# Working a flavodoxin-like surface with a small helical binder

The target is a bacterial flavodoxin-like domain, a fold that typically holds a flavin cofactor. The chemical problem is that the site is mixed. A helix offers greasy L46, I47 and L54 beside Y45, but basic K43, R50 and K56 sit among them. Nearby loops add R11, two tryptophans (W80 and W82), P78 and several small residues. A binder has to bury oily side chains and answer positive charge within the same small footprint.

Everything here is computed, not measured: the complexes are predicted structures, and each outcome is a judgment of their modelled interfaces.

Target sequence: MKKILITYYSRTATTKKVAEILAEKLGADIEEIKDTVDRKGAKGYLISGRDATLRKLTVLEKSEKNLQDYDLAIIGTPIWSWNMSVPVRTYLHDHKGEFPEVAFFCTMGGSGDERAFREMGEIIGKQPVATLTLKTVEVVKNLAGERIDEFVGELN

Starting binder, 79 residues: NDEEEKEALIEEFREALEEVLDEDDVEEVLEMMRSTKSLKELLELLEGFFVGHDDPDDDDDYFPLRRIFRIWRRYKRRQ

Computed backbone of the complex, before any changes:
């Protein structure tokens, strides 16, 4: 039986919703990546876009789960400025060398998933065994079930 | 001409950003915008904020973002 950890960052709860659905379907442990920077509101939106564009890092709260206890890590990110979110970029850098087999998912307004997944794999030095891209509208309208099930099937 | 339009776009963004961000954050965004080599490159970078980015929360203060989006769209339409 594969032991799975889902880690994710979510500014507006869309990525969180996907992570929670995946955790239930997979029987996975789940942990939120928590940023020390406040990213709410119009200010947070603009700062997040700037920081992602510049590939900045942030300072995260300490992780409680140990990646080395798991056979698969699933990492979820919203897309910011065509790429992964700054907290996820930081998480991958902070834990480089600690990842087991990986899979990635993202939520996006329109595009950026391919660049994000490529750079995520480059940071940790591993290609994902599966990826899942969902648009925010699909998640909000509960239209993502089939694509989520396909991703879950790819993990077996 | 493109350089004049690029500088005009940056100045309009400054005015809108100052309503939302403090001075240091505004200047960093503007420096990012100035680092692009052309108006086309700048418009593409800014597209990341509006198309290549997760949507705002329903509870976010949407009106300041609408102003910035409208500025970007106006310059993009001229291209």
């Amino acid at each position: 039986m594969k032991k799975i950890l889902i880690t994710y960052y979510s500014r507006t709860a869309t990525t969180k919703k996907v992570a929670e659905i995946l955790a239930e379907k997979l029987g996975a442990d789940i942990e939120e990546i928590k940023d020390t920077v406040d990213r709410k509101g119009a200010k947070g939106y603009l700062i997040s876009g700037r920081d992602a564009t510049l590939r900045k890092l942030t300072v995260l709260e300490k992780s409680e789960k140990n990646l080395q206890d798991y056979d698969l890590a699933i990492i979820g990110t919203p897309i910011w400025s065509w790429n992964m979110s700054v907290p996820v970029r930081t998480y991958l850098h902070d834990h480089k060398g600690e990842f087991p087999e990986v899979a990635f998912f993202c939520t996006m307004g329109g595009s950026g998933d391919e660049r994000a997944f490529r750079e995520m794999g480059e940071i940790i030095g591993k290609q994902p065994v599966a990826t899942l891209t969902l648009k925010t509208v699909e998640v909000v309208k509960n239209l993502a079930g089939e694509r989520i099930d396909e991703f879950v099937g790819e993990l077996n | 001409n493109d350089e004049e339009e690029k500088e005009a776009l940056i100045e309009e963004f400054r005015e809108a950003l100052e309503e939302v961000l403090d001075e240091d954050d505004v200047e960093e965004v503007l420096e990012m915008m100035r680092s692009t080599k052309s108006l086309k490159e700048l418009l593409e970078l800014l597209e990341g904020f509006f198309v290549g980015h997760d949507d705002p929360d329903d509870d976010d203060d949407y009106f300041p973002l609408r102003r910035i989006f409208r500025i970007w769209r106006r310059y993009k339409r001229r291209q």

Each step below was built on the parent sequence, meaning the best design up to that point.

## 1. D54E

The replacement was D54E, in a binder loop, and it appears to improve binding to the target in the model. D54 had packed on the target's P78, hydrogen-bonded to T136 and paired backbone to backbone with I79. E54 kept P78 and the I79 pairing, dropped T136, and gained hydrogen bonds to T12 and W80, packing on W80 and a backbone hydrogen bond to Y45. The likely reason is reach: glutamate carries the same charge on a longer side chain. E54 joined the parent sequence.

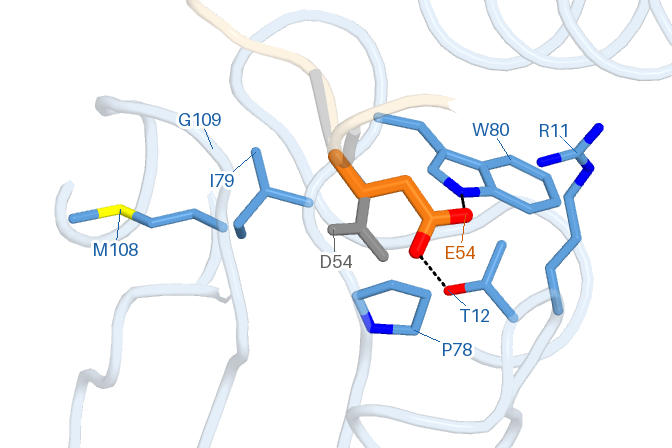
Close-up of D54E, old side chain gray and new one orange, with target residues R11, T12, P78, I79, W80, M108 and G109 in blue. Throughout, dashed lines are the polar contacts of just the one model drawn; the description keeps to bonds found in a majority of the models.

## 2. L45F

L45F changed a residue on the binder's third helix, and the variant's predicted affinity for the target decreased. L45 had packed on the target's T53, and F45 did the same. The listed contacts therefore don't explain the loss. Phenylalanine is bulkier and flat, which may suit this spot less well, but that is only a guess. L45 stayed.

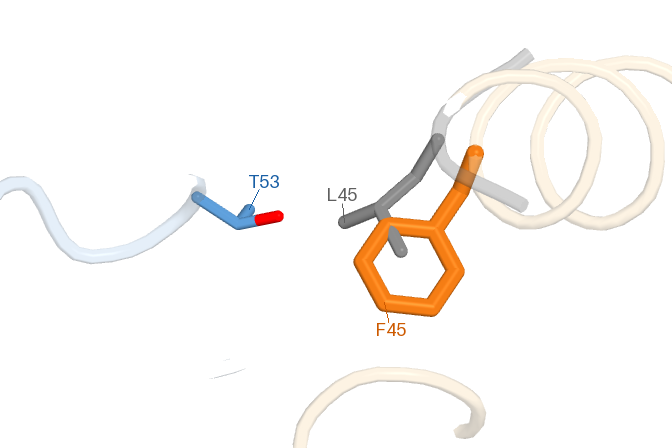
Close-up of L45F beside the target's T53.

## 3. L21Q/G52S/H53L

This step made three loop replacements: L21Q, G52S and H53L. With all three, the overall complex seems much more loosely bound in the prediction. L21 had packed on the target's K43, L46 and I47, while Q21 held no steady contact. S52 packed on S81 but lost G52's backbone pairing with S81 and W82. L53 still packed on Y45 and W80, without H53's hydrogen bond to the backbone of S81. Binder V20 also let go of A42, K43 and L46, although D25 gained a salt bridge with K43. Swapping an oily residue for a polar one at 21 probably hurt, but the three changes can't be separated. The parent sequence stood.

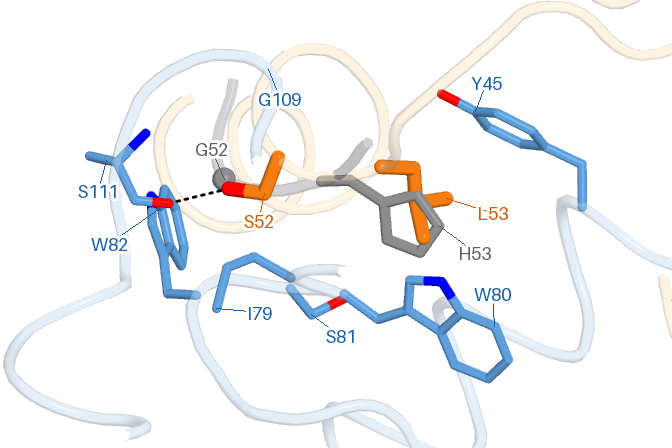
Close-up of G52S and H53L, with target residues Y45, I79, W80, S81, W82, G109 and S111.

## 4. L21W/E28D

L21W sits in the loop after the first helix and E28D on the second helix. The pair's predicted binding falls far short of the parent sequence. W21 packed on the target's A42, K43 and L46 but no longer on I47. E28 had formed salt bridges with R50 and K56, whereas D28 only grazed R50. V20 again lost its three target contacts, while D25 picked up K43 and F49 picked up L46. Aspartate's shorter side chain may not reach the basic pair, though the tryptophan could be equally to blame. Neither change was kept.

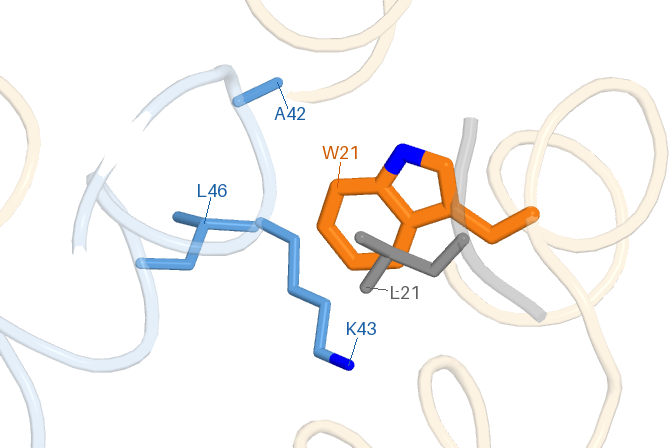
Close-up of L21W, the old binder laid onto the new pose, with target residues A42, K43 and L46.

## 5. L21I/D22E/P56I

Three loop positions changed here: L21I, D22E and P56I. Target engagement was predicted to be reduced relative to the parent sequence. I21 still packed on the target's K43 and L46 but lost I47. E22, like D22, made only slight contact with K43, and I56 packed on Y45 just as P56 had. Elsewhere, L17 gained L46 and P64 gained A42, while V20 lost K43 and E54 lost its backbone hydrogen bond to Y45. Isoleucine is as oily as leucine but branched differently, which may cost it I47. With three changes at once, that remains tentative, and the parent sequence carried on.

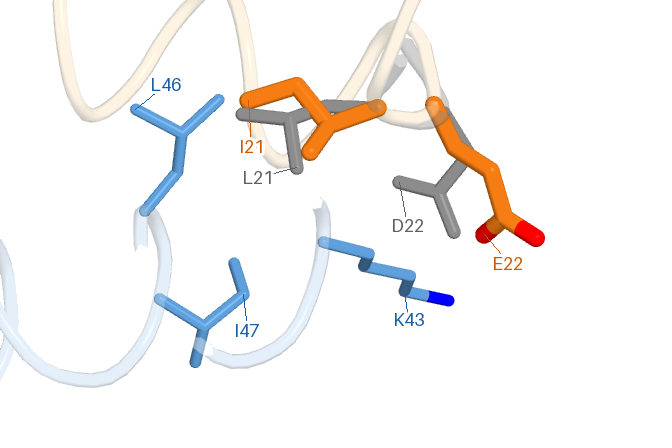
Close-up of L21I and D22E, with target residues K43, L46 and I47.

## 6. D25Q

D25Q was made alone, on the binder's second helix, and due to it the interaction is predicted to be undermined. D25 had packed on the target's I47 and formed a salt bridge with R50. Q25 kept I47 but, being uncharged, could not keep the salt bridge. E54 also lost its backbone hydrogen bond to Y45. The simplest inference is that a negative charge is worth having beside R50. D25 was retained.

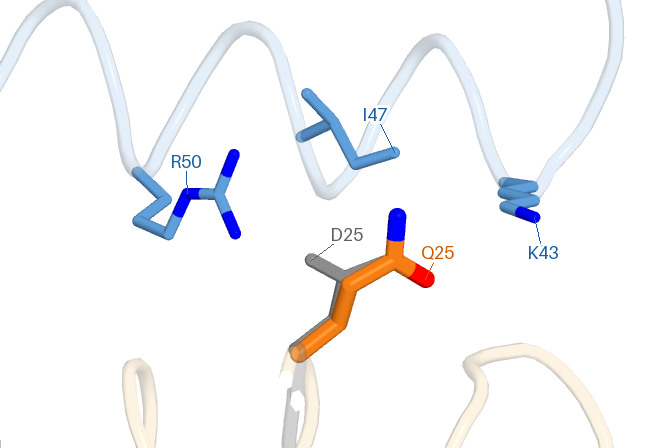
Close-up of D25Q, with target residues K43, I47 and R50.

## 7. E44G/D59S/D60F

E44G lies on the third helix, and D59S and D60F on the fourth. Together they appear to have no real effect on predicted binding. E44 and G44 both touched the target's W82 only lightly, and D59's faint contact with G41 vanished with S59. The bigger trade was at 60: D60 had a salt bridge with R11 and a hydrogen bond to the backbone of G41, while F60 packed on G41 and Y45. H53 gained a hydrogen bond to R11, and E54 swapped its Y45 and W80 contacts for T107. Aromatic packing may have made up for the lost charge pairing. With no gain to bank, the parent sequence was unchanged.

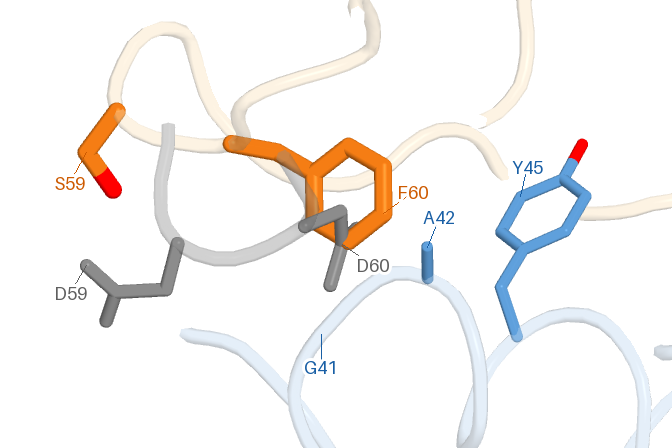
Close-up of D60F and D59S, the old binder laid onto the new pose, with target residues G41, A42 and Y45.

## 8. V29W/F49A

V29W is on the second helix and F49A on the third. The double variant's predicted affinity for the target increased. V29 had packed only on the target's R50; W29 packed on R50 and L46 and added a side-chain hydrogen bond to the backbone of L46. F49 had packed on G49 and R50 and made a backbone hydrogen bond to Y45, whereas A49 barely met Y45 and S81. D25 gained a backbone hydrogen bond to R50, though E28 now sat near the like-charged D51. Tryptophan's large surface plausibly outweighed what was given up at 49, but the two were never tested apart. Both entered the parent sequence.

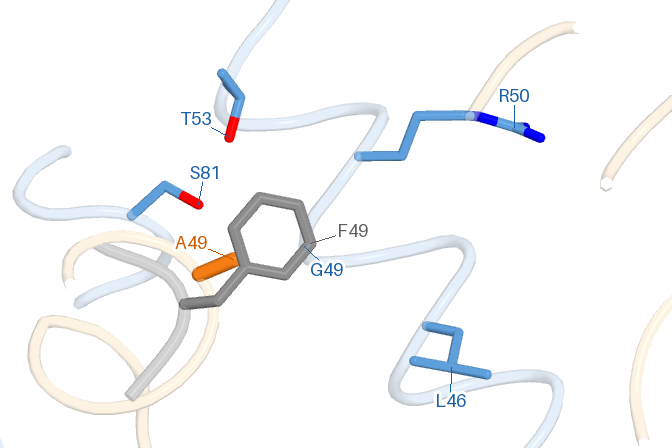
Close-up of F49A, with target residues L46, G49, R50, T53 and S81.

## 9. L17V/M32W

L17V is on the first helix and M32W on the second. With them, the overall complex seems far more loosely bound in the model. L17 had packed on the target's L46, which the smaller V17 hardly reached. W32 packed on R50, T53 and L54, exactly as M32 had. Meanwhile D25 lost both its salt bridge and its backbone hydrogen bond to R50, pairing with K43 instead. Valine's smaller size may explain the lost L46 contact, but nothing shows which replacement did the damage. Both were dropped.

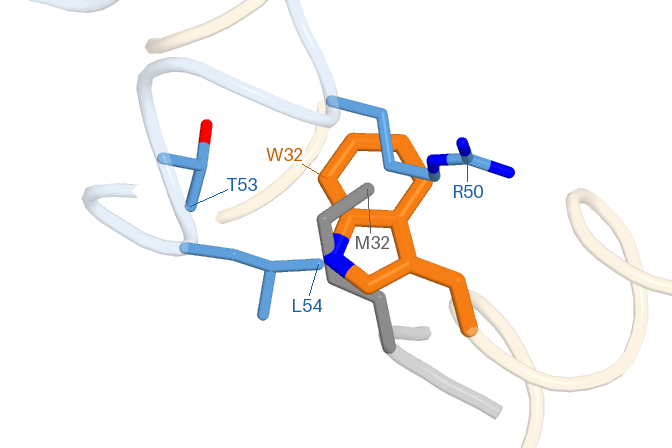
Close-up of M32W, with target residues R50, T53 and L54.

## 10. V20A/E54R/Y62V

V20A is on the first helix, E54R in the loop and Y62V on the fourth helix. The triple variant's predicted binding underperforms the parent sequence. A20 kept only a light touch on the target's K43 and L46, and V62 lost Y62's packing on G41 and A42. E54 had been bonded to R11, T12, W80 and I79; R54 kept none of that, and instead packed on Y45 and hydrogen-bonded to it through its backbone. G52 and H53 lost their bonds to the 81–82 loop, though G48 gained some to S81. Placing positive charge near R11 is a likely fault, but not a proven one. All three were discarded.

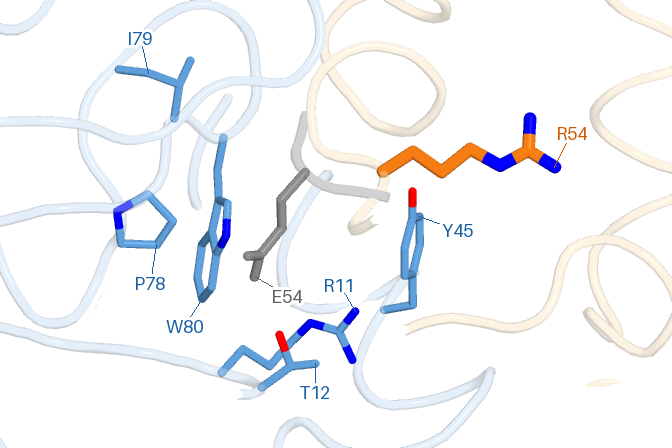
Close-up of E54R, with target residues R11, T12, Y45, P78, I79 and W80.

## 11. L21I/E28F/F50R

This step combined L21I in the loop, E28F on the second helix and F50R on the third. Target engagement was predicted to be greatly reduced relative to the parent sequence. L21 had packed on the target's K43, L46 and I47, E28 had paired with R50 and K56, and F50 had packed on Y45. For the variant, the model could not settle on a reliable placement, so no new contacts can be read. Removing a charge that faced two basic residues may have contributed, but the blame can't be divided. The parent sequence remained.

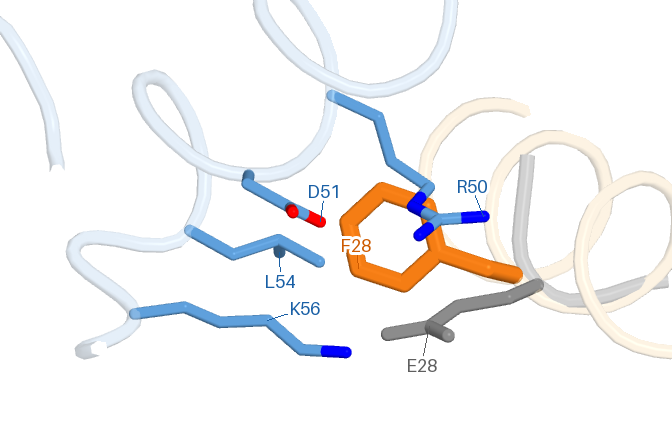
Close-up of E28F, the variant laid onto the earlier design's pose, with target residues R50, D51, L54 and K56.

## 12. L21P/E54M

Two loop residues changed, L21P and E54M, and due to them the interaction is predicted to be badly undermined. P21 kept no steady contact with the target, where L21 had held K43, L46 and I47. M54 packed on Y45 and bonded to it through its backbone, but lost E54's links to R11, T12, P78, I79 and W80. The whole binder shifted, and V20 lost A42 and K43, while F50 gained L46. Methionine has no charge to offer R11, which may be part of the story. The parent sequence kept L21 and E54.

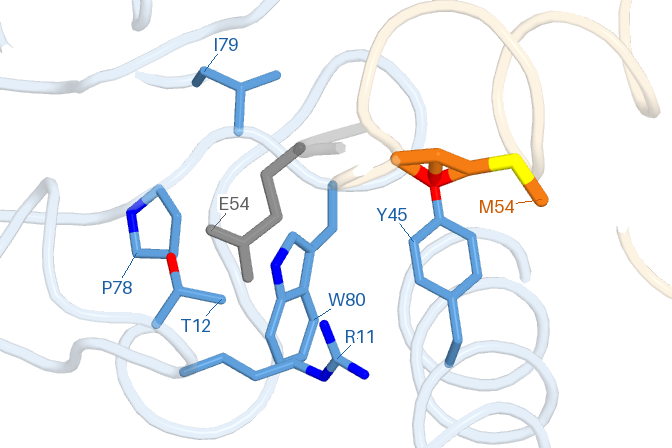
Close-up of E54M, with target residues R11, T12, Y45, P78, I79 and W80.

## 13. E28M/Y62R/F69R

E28M is on the second helix, with Y62R and F69R on the fourth. The set appears to impair binding to the target, as modelled. M28 still packed on the target's R50 and now on K56, but without E28's two salt bridges. It also removed the like-charge approach to D51, which evidently did not rescue the design. R62 lost G41 and A42, and R69 replaced F69's packing on Y45 with a hydrogen bond. Losing negative charge beside R50 and K56 is a reasonable suspect among three. None was adopted.

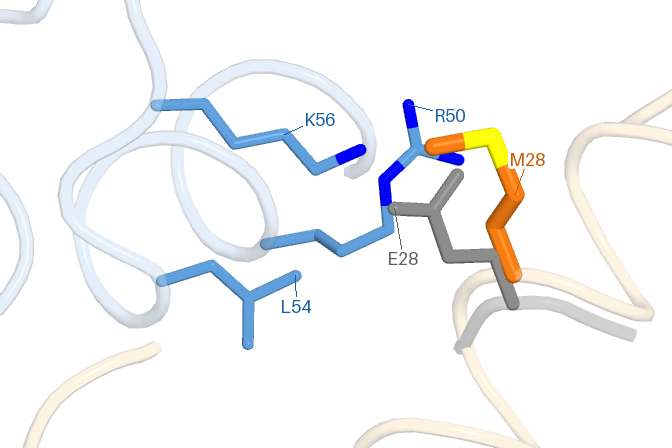
Close-up of E28M, with target residues R50, L54 and K56.

## 14. L21V/P56M

L21V and P56M both fall in binder loops, and the variant's predicted affinity for the target decreased. V21 packed on the target's K43 and L46 but not I47. M56 packed on Y45, as P56 had. H53 lost its hydrogen bond to the backbone of S81, and E54 lost W80, while F50 gained a backbone hydrogen bond to Y45. Valine is smaller than leucine, which fits the missing I47 contact, though P56M may share the blame. Both positions reverted.

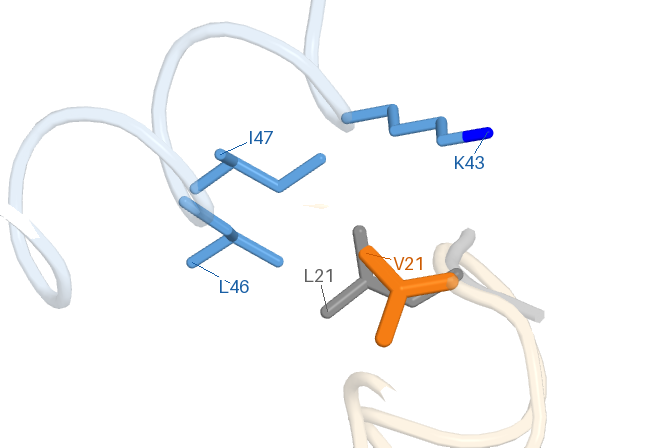
Close-up of L21V, with target residues K43, L46 and I47.

## 15. D25E/G48S/D55F

D25E is on the second helix, G48S on the third and D55F in the loop. Together they leave the overall complex seeming more loosely bound in the prediction. E25 still packed on the target's I47, but its salt bridge moved from R50 to K43. S48 packed on W82, which G48 had only brushed, and F55 lost D55's light contacts with R11, T12 and Y45. H53 turned to R11 and gave up S81, and E54 lost W80. Glutamate keeps the charge but is longer, which may favor the different partner. The parent sequence was left alone.

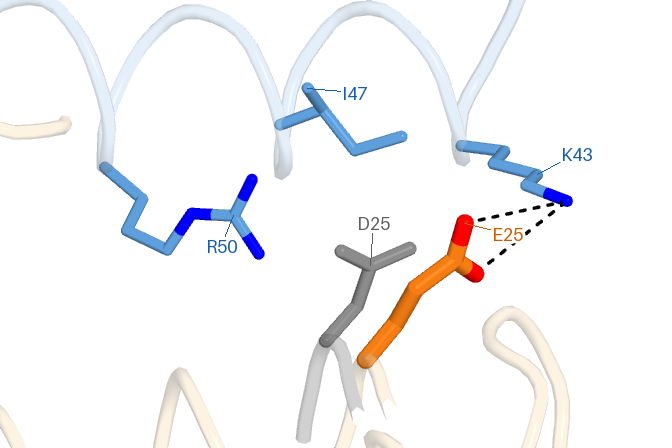
Close-up of D25E, with target residues K43, I47 and R50.

## 16. L45Y/E54Q/Y62D

L45Y is on the third helix, E54Q in the loop and Y62D on the fourth helix. The variant's predicted binding underperforms the parent sequence. Y45 of the binder packed on the target's T53, just as L45 had. Q54 kept P78 and gained a hydrogen bond to T107, but lost R11, T12, W80 and the I79 pairing. D62 only brushed A42. H53 lost S81 and D57 lost T12. Glutamine matches glutamate in size but lacks its charge, consistent with the broken salt bridge to R11; the other two changes may also have cost something. None carried forward.

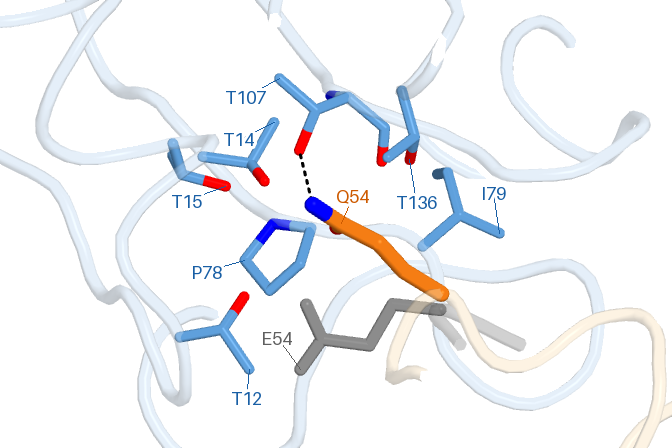
Close-up of E54Q, with target residues T12, T14, T15, P78, I79, T107 and T136.

## 17. L21H

L21H was tested alone in the loop after the first helix, and target engagement was predicted to be greatly reduced relative to the parent sequence. H21 packed on the same target residues as L21: K43, L46 and I47. Its neighbors fared less well: L17 lost L46, D25 lost I47, and W29 lost its hydrogen bond to the backbone of L46. Histidine is more polar than leucine, so it probably suits this oily contact less. L21 stayed.

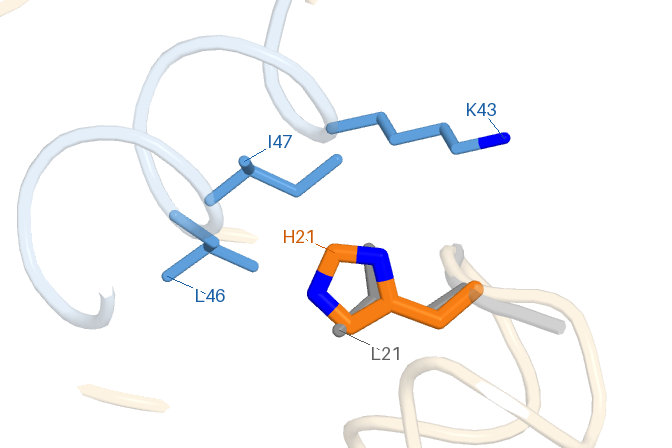
Close-up of L21H, with target residues K43, L46 and I47.

## 18. V51Y

V51Y, on the third helix, was also tested alone, and the interaction is predicted to be essentially undisturbed. V51 had barely met the target's G110, while Y51 packed on W82. Against that, G52 lost its backbone pairing with S81 and W82, and F50 exchanged packing on Y45 for a backbone hydrogen bond. New aromatic contact and lost backbone bonds may roughly cancel. V51 remained in the parent sequence.

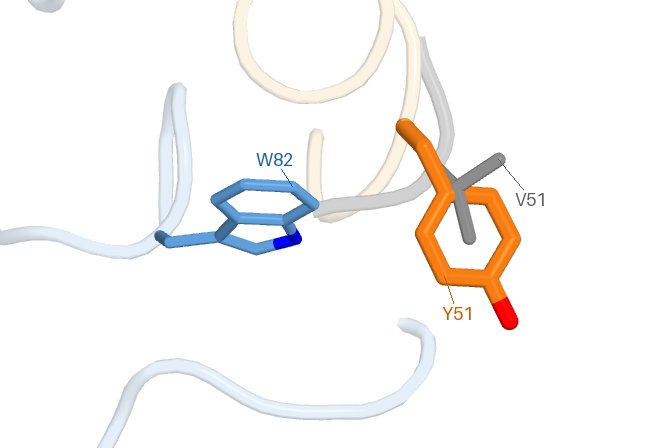
Close-up of V51Y beside the target's W82.

## 19. V51Y/D55P/D61E

V51Y returned, joined by D55P in the loop and D61E on the fourth helix. This combination appears to improve binding to the target in the model. Y51 now packed on the target's G110, and P55 packed on T136, where D55 had only grazed R11, T12 and Y45. D61 had barely touched A42; E61 formed a salt bridge with R11, and packed on G41 and hydrogen-bonded to its backbone. The longer acid's reach to R11 is an attractive explanation. Since V51Y alone was neutral, D55P, D61E or the combination probably mattered, but no variant separates them. All three were carried forward.

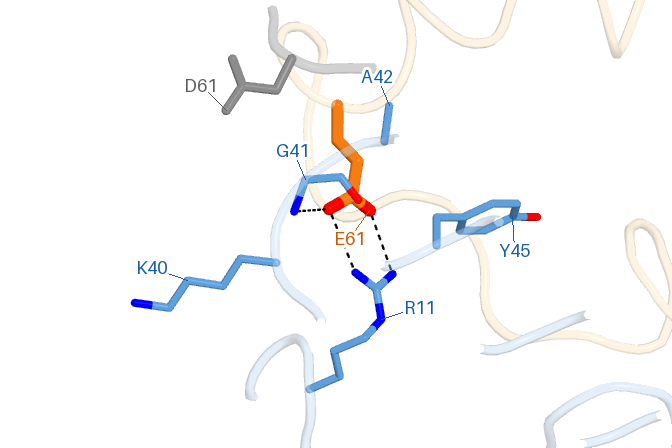
Close-up of D61E, the old binder laid onto the new pose, with target residues R11, K40, G41, A42 and Y45.

## The best design

The step 19 design finished as the overall best, predicted to bind far better than the starting sequence. It carries V29W, F49A, V51Y, D54E, D55P and D61E.

Final binder sequence: NDEEEKEALIEEFREALEEVLDEDDVEEWLEMMRSTKSLKELLELLEGAFYGHEPPDDDDEYFPLRRIFRIWRRYKRRQ

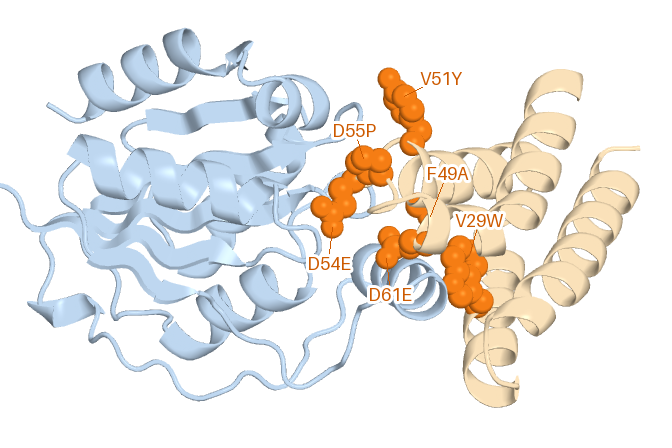
The whole final complex, target pale blue and binder pale orange, with side chains that differ from the start shown as orange spheres.

## What this target wants from a binder

The predictions favor an oily residue of the right shape against the target's K43, L46 and I47. At binder position 21 that means leucine: glutamine, tryptophan, isoleucine, proline, valine and histidine all came out worse, though only histidine was tested alone. L17 and V20 support the same patch, and shrinking either one coincided with a loss.

Around that patch, the predictions favor negative charge of the right length. Aspartate at 25 suits R50: glutamine alone was worse, and glutamate was worse in company. Glutamate at 28 faces R50 and K56, and every group that replaced it lost. Glutamate at 54 beat aspartate directly and serves R11, T12 and W80; arginine, methionine and glutamine there all appeared in losing groups. E61 probably helps with R11 too, but it arrived with two other changes.

Aromatic bulk is more a matter of place. W29 looks useful over L46 and R50, with the caveat that F49A came with it. Y51 was neutral alone, and phenylalanine at 45 was worse than leucine despite the same contact with T53.

What to avoid, then, is polar or misshapen side chains at 21, loss of acid near R50, K56 and R11, and positive charge at 54. G52 and H53, which bond to the S81–W82 loop, are also best left alone, although their replacements were tested only alongside L21Q. All of this is a guide to what the model rewards, and whether any of these designs truly binds remains unknown.